Mutational analysis of a nanobody designed against ferrous iron transport protein A

The target was bacterial ferrous iron transport protein A: MSGFVRHRPHRDEEGETNLAALAPGVAARVLHLYGGRELVTRLAALGFTPGTEVRVEQNFGRGPLIVNLRGTRLALGRRESGRVHVLPLE

The starting nanobody, numbered sequentially along its chain, was: QVQLQESGGGLVQPGGSLRLSCIASGRTSSILAVGWFRQVPGKERTFVSGIFQDTGRTYYVNSVKGRFTISRDRAKNTVYLQMNSLKPEDTAVYYCAATLYGDYSRYWGQGTQVTVSS

Folding the sequences together gives this model.
Amino acid sequence: MSGFVRHRPHRDEEGETNLAALAPGVAARVLHLYGGRELVTRLAALGFTPGTEVRVEQNFGRGPLIVNLRGTRLALGRRESGRVHVLPLE
Amino acid sequence: QVQLQESGGGLVQPGGSLRLSCIASGRTSSILAVGWFRQVPGKERTFVSGIFQDTGRTYYVNSVKGRFTISRDRAKNTVYLQMNSLKPEDTAVYYCAATLYGDYSRYWGQGTQVTVSS
């Protein structure tokens, strides 16, 4: 317990997490995708490949996320966002 | 396509130190990131620390920041976890894991036991 309490939604996100858990404004790098073959193939085709940088632009905690993937804004469902595992870059 | 082997676990008293090693073989040039995870019986593996192989950027969960240091020796295809100021709650099986470019699977070592007890 080191000294202060400040409730930032994603303080523990420095470790591996998924896109749905990231606060707006957080950039991250894709590590891997979970899911069945069709979902993984679709996410990879959209550009969610290992090594790719993504930034969360909108995440209200429910409903879809808006993410920026290599300059392209995408709406991504919350279920799909939970399948994209990342390491935050901030 | 990548094989990982951990070593360096053991029994240590609270406040002690251990250094874990993770040696990679196979398609080591394709490794994007190496991470350390730990598992307590009955629970899922949880992330501890990670390093990107291209940039060397490191990551730590809050509970180990300041006590653990991840590093790499690229010539030996080895990633280390220096664990200082160990506490009983650090007791777990520690696994290294690798993620490769172009491969969505994660590759795991067999694990090494770390026990922190008086």

All structures and outcomes described here came from prediction rather than measurement.

The first candidate carried L32V, and predicted binding moved downward. In the parent, Leu32 of CDR1 lay against Leu31, Pro50 and Gly51 of the target. Valine is also hydrophobic but is one carbon shorter, and may have been unable to reach across this patch. The candidate could not be placed reliably on the target, and the starting design remained the parent.

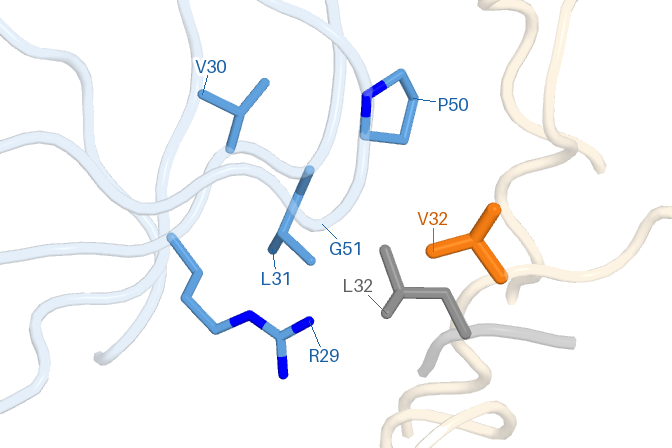
L32V near target Leu31, Pro50 and Gly51, with the old side chain in gray, the new one in orange and target residues in blue. Dashes in these pictures mark polar contacts in a single prediction; only those that persist from model to model count as bonds in the text.

L100M, in CDR3, rendered the binder far less sticky toward the target in the prediction. Leu100 only grazed target Pro50, yet with methionine no dependable binding arrangement emerged. So marginal a contact did not explain the size of the loss.

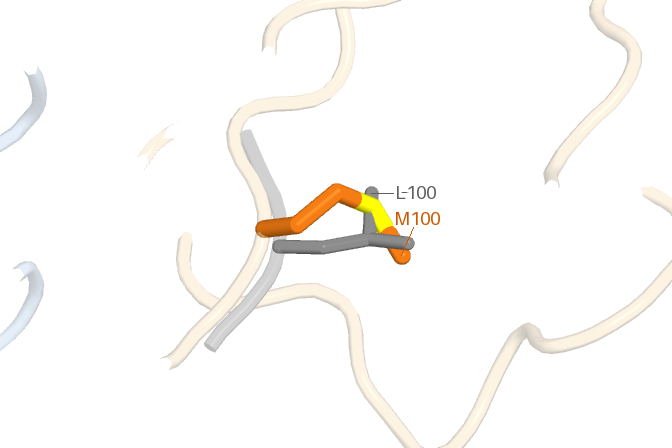
L100M overlaid on the parent's pose, with no target residue near enough to be drawn.

When Y59Q was introduced into the parent, predicted binding declined sharply. Tyr59 of CDR2 rested on target Leu87 and Pro88 and formed a hydrogen bond to the Pro88 backbone. Glutamine can donate a hydrogen bond too, but probably lacked the reach and broad ring needed to do both jobs. The resulting complex was uncertain.

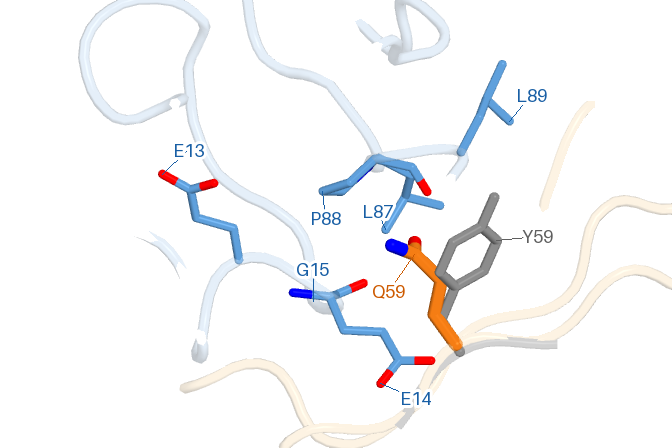
Y59Q overlaid on the parent's pose, near target Glu14, Leu87 and Pro88.

The computed binding outlook for Y59L was strongly negative. Leucine offered a nonpolar surface for target Leu87 and Pro88, but had neither a ring nor a hydroxyl to bond with the backbone, and no convincing pose was found. Hydrophobicity alone appeared insufficient at this position.

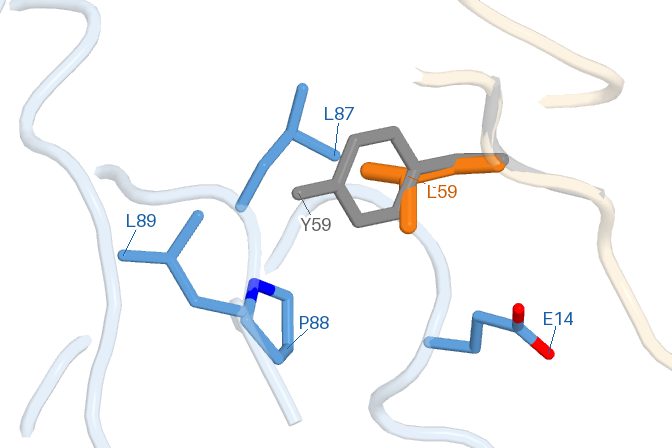
Y59L overlaid on the parent's pose, beside target Leu87, Pro88 and Leu89.

Together, L32D and Y59M left the predicted hold on the target far looser than the parent's. Aspartate put a charge where the binder had met nonpolar target Leu31 and Pro50, while methionine removed the ring and hydroxyl that had engaged target Pro88. Either mutation could have accounted for the poorly defined complex.

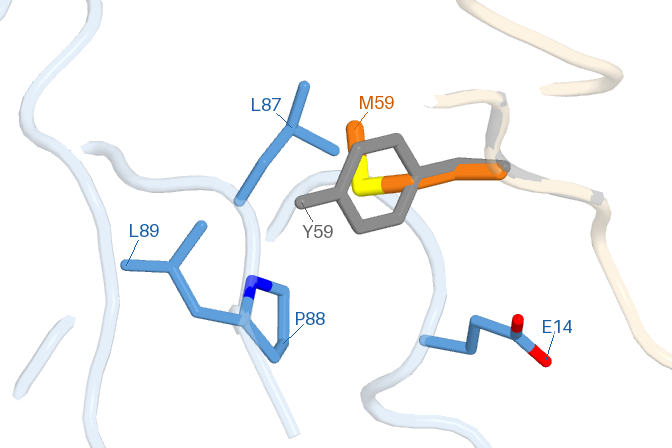
Y59M overlaid on the parent's pose, with target Glu14, Leu87 and Pro88.

For L100F with Y104Q, the direction of predicted binding was downward. Tyr104 of CDR3 had occupied a largely nonpolar patch formed by target Leu33, Val40, Ala44, Thr49 and Pro50, to which glutamine was plausibly ill suited. Phenylalanine also added bulk at binder position 100, however, and the two effects could not be separated. The model gave no trustworthy new contacts.

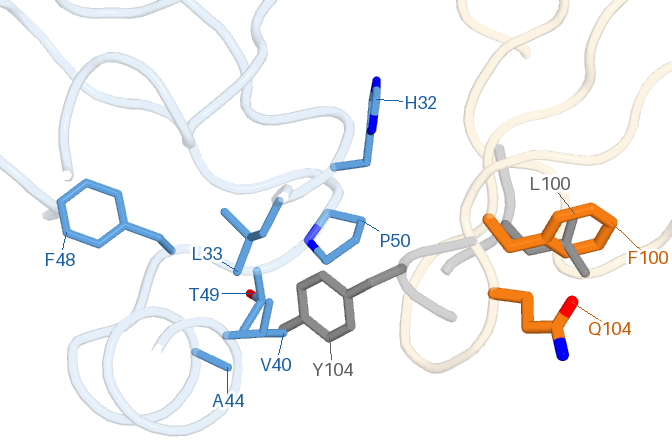
Y104Q and L100F overlaid on the parent's pose, near target Leu33, Val40, Ala44 and Pro50.

F52W combined with Y59L made the modelled binder adhere much less well. Phe52 of CDR2 had contacted target Arg29, Leu31 and Leu87, and the double mutant had no well-defined placement. Because Y59L alone had already caused a large loss, this candidate said little about whether the larger tryptophan could fit.

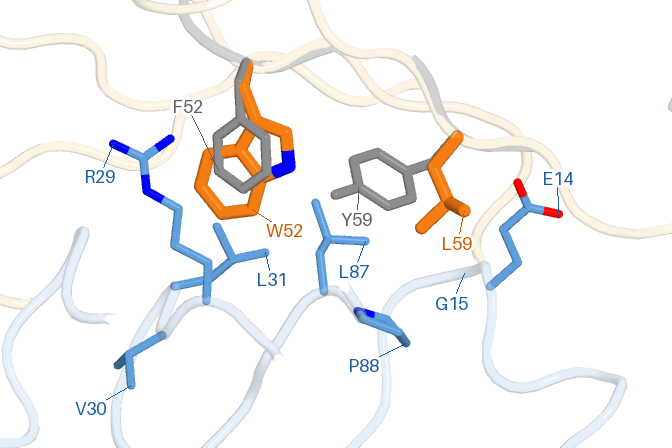
Y59L and F52W overlaid on the parent's pose, with target Arg29, Leu31, Leu87 and Pro88.

When S105E was introduced, predicted binding improved, and this candidate became the parent. Ser105 of CDR3 had made no persistent target contact, and glutamate only brushed target His32. The clearer gains were nearby: binder Gly102 formed a backbone-to-backbone hydrogen bond with target Pro50, and binder Tyr104 gained a hydrogen bond to target Thr49. Glutamate may therefore have acted indirectly, by favoring a better seated loop.

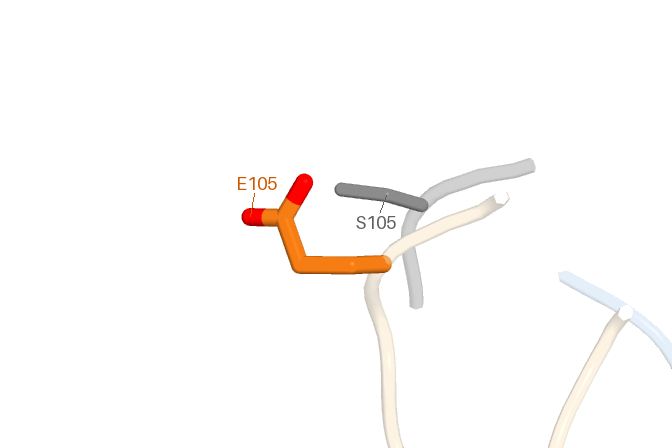
S105E, with no target residue close enough to be shown.

The predicted binding outlook for S29F with E105S was negative. Binder position 29, in CDR1, made no lasting target contact as either serine or phenylalanine. The return to Ser105 removed the light touch on target His32, and the bond from binder Tyr104 to target Thr49 disappeared. This was consistent with a supporting role for Glu105, although a cost from Phe29 could not be excluded. The parent kept its glutamate.

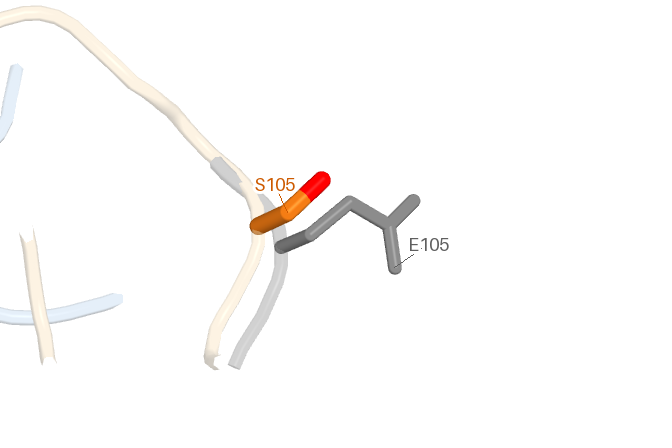
E105S, with no target residue within drawing distance.

L32V, now made in the parent containing Glu105, left the computed grip on the target much looser. Binder Leu32 here touched target Arg29 as well as Leu31, Pro50 and Gly51, whereas valine again gave no reliable pose. Losses in both backgrounds suggested that the length and shape of leucine mattered.

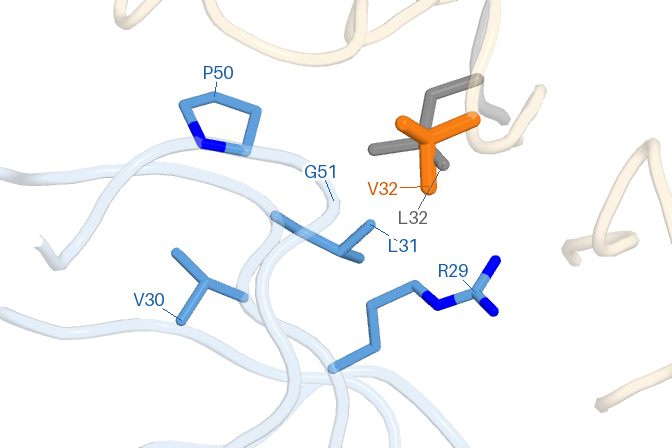
L32V beside target Arg29, Leu31, Pro50 and Gly51.

With F52W and R106V, predicted binding moved steeply downward. Arg106 of CDR3 had formed a salt bridge with target Glu16, lain against His32 and hydrogen-bonded to Tyr34, a combination that short, uncharged valine could not supply. Tryptophan may also have crowded the site where binder Phe52 met target Arg29, Leu87 and Leu89. The complex was unresolved, and neither mutation could be blamed individually.

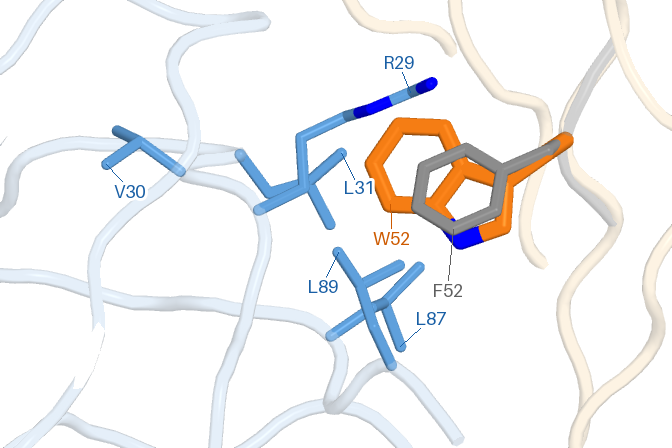
F52W overlaid on the parent's pose, near target Arg29, Leu87 and Leu89.

Y104L rendered the binder far stickier in the prediction, and it joined S105E in the parent. Tyr104 had contacted target Leu33, Ala44, Thr49 and Pro50, with a hydrogen bond to Thr49. Of these, leucine kept only Ala44, while the backbone hydrogen bond to target His32 survived. The reduced contacts did not themselves explain the gain. One possibility was that a compact hydrophobic side chain settled into this nonpolar patch more easily than bulky tyrosine, without the polarity of the glutamine tried earlier.

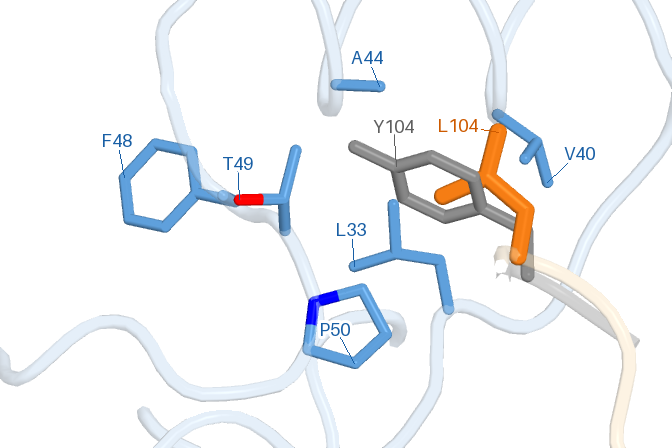
Y104L among target Leu33, Val40, Ala44, Thr49 and Pro50.

When L100F and R106S were introduced into this parent, predicted binding fell markedly. Serine could not reproduce the salt bridge from Arg106 to target Glu16 and offered little surface for target His32, while phenylalanine enlarged a residue that had scarcely reached target Pro50. No credible pose remained. Loss of the arginine was a plausible cause, but L100F had also appeared in an earlier unfavorable pair.

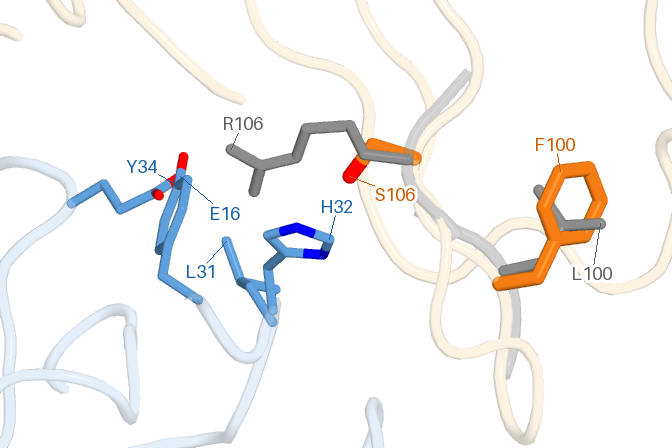
R106S and L100F overlaid on the parent's pose, with target Glu16, His32 and Tyr34.

The computed binding outlook for A33S with T99D was positive, and both were carried forward. Binder residue 33, in CDR1, skimmed target Leu31 before and after. In CDR3, Thr99 had touched target Leu31 and Pro50; aspartate kept Leu31 but sat near target Glu16, a normally repulsive pairing. Elsewhere, binder Phe47, Phe52 and Leu104 gained contacts with target Leu87, Leu31 and Val40, respectively, while binder Tyr59 lost contact with target Glu14 and binder Gly102 lost its bond to target Pro50. Better nonpolar packing may have outweighed these costs, though neither mutation could be credited alone.

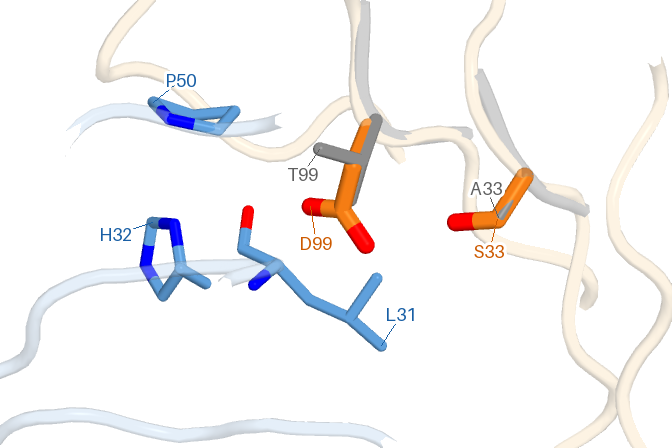
T99D and A33S near target Leu31, His32 and Pro50.

R106K left the predicted hold on the target far weaker. Although lysine preserved the positive charge, it kept none of the arginine's contacts with target Glu16, His32 and Tyr34. The binder shifted, its Phe47 leaving target Leu87 and its Leu104 losing both target Val40 and the backbone bond to His32. This suggested that the site depended on the flat guanidinium group of arginine, which can pack and donate several hydrogen bonds at once.

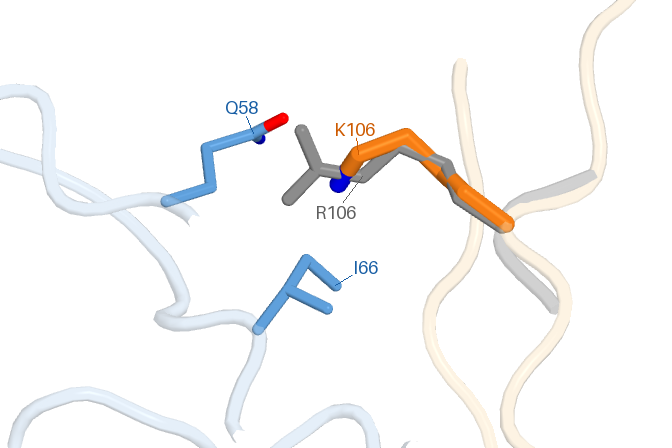
R106K with the parent overlaid on the candidate's pose, near target Gln58 and Ile66.

For R57G, the direction of predicted binding was downward. Arg57 of CDR2 had lain along target Leu89 and hydrogen-bonded to its backbone, whereas glycine, lacking a side chain, made no stable contact. Binder Phe52 and Leu104 also lost their packing against target Leu31 and Val40, respectively, so the arginine may have helped to steady the wider interface.

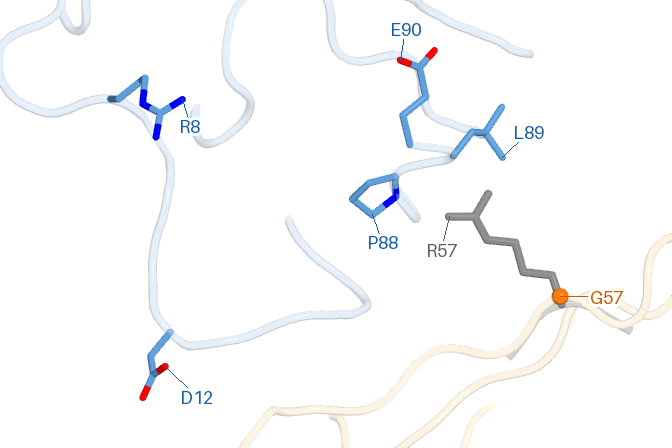
R57G beside target Pro88, Leu89 and Glu90.

Y101W made the binder much less adherent to the target in the model. Tyr101 of CDR3 had sat against target Gly51, and the tryptophan variant could not be positioned with confidence. Glycine lets a ring approach the backbone closely, and the larger indole may not have fitted that space.

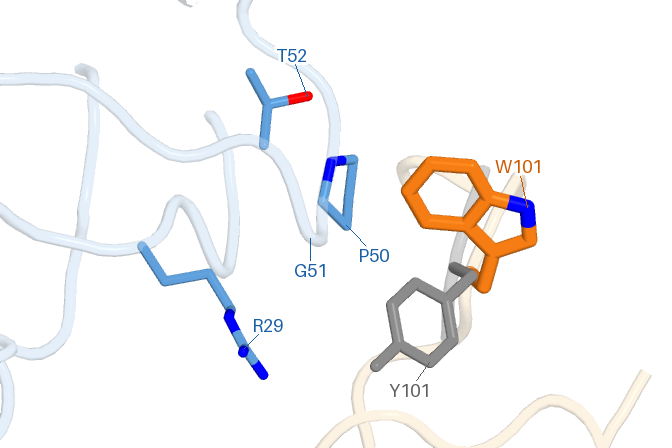
Y101W overlaid on the parent's pose, near target Pro50, Gly51 and Thr52.

The best design overall combined A33S, T99D, Y104L and S105E. It had a confidently modelled interface and was predicted to bind far better than the starting nanobody.

Its sequence was: QVQLQESGGGLVQPGGSLRLSCIASGRTSSILSVGWFRQVPGKERTFVSGIFQDTGRTYYVNSVKGRFTISRDRAKNTVYLQMNSLKPEDTAVYYCAADLYGDLERYWGQGTQVTVSS

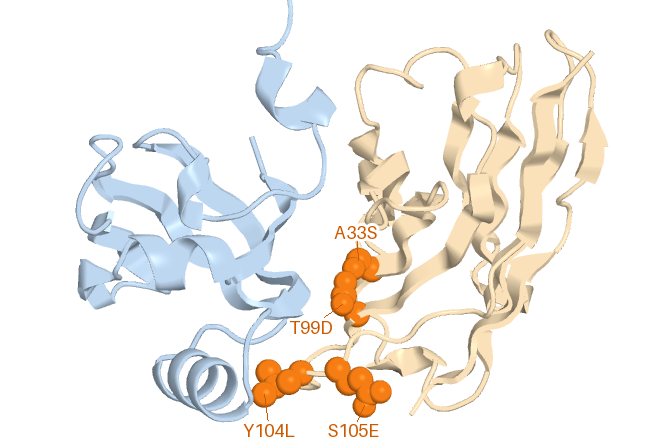
The whole final complex, with the target in pale blue, the binder in pale orange and side chains that differ from the start as orange spheres.

Taken together, the predictions favored a binder that covered the target's nonpolar surface with closely fitting side chains. These were Leu32 against target Leu31, Pro50 and Gly51, Tyr101 against target Gly51, and leucine in preference to tyrosine at position 104, facing target Val40 and Ala44. Binder Phe47 and Phe52 both covered target Leu87, although neither was tested alone.

The favored polar anchors combined packing with hydrogen bonding: Tyr59 at target Pro88, Arg57 at target Leu89, and Arg106 at target Glu16, His32 and Tyr34. Binder Asp54 added a salt bridge to target Arg29 but was never varied. Glu105 and the pair of Ser33 and Asp99 were also preferred in the binder, apparently for indirect reasons. The predictions argued against shortening Leu32 to valine, replacing Tyr59 with nonaromatic residues, removing the side chain of Arg57, or placing methionine at position 100 or tryptophan at position 101. At position 106 they favored arginine specifically, with even lysine a poor substitute.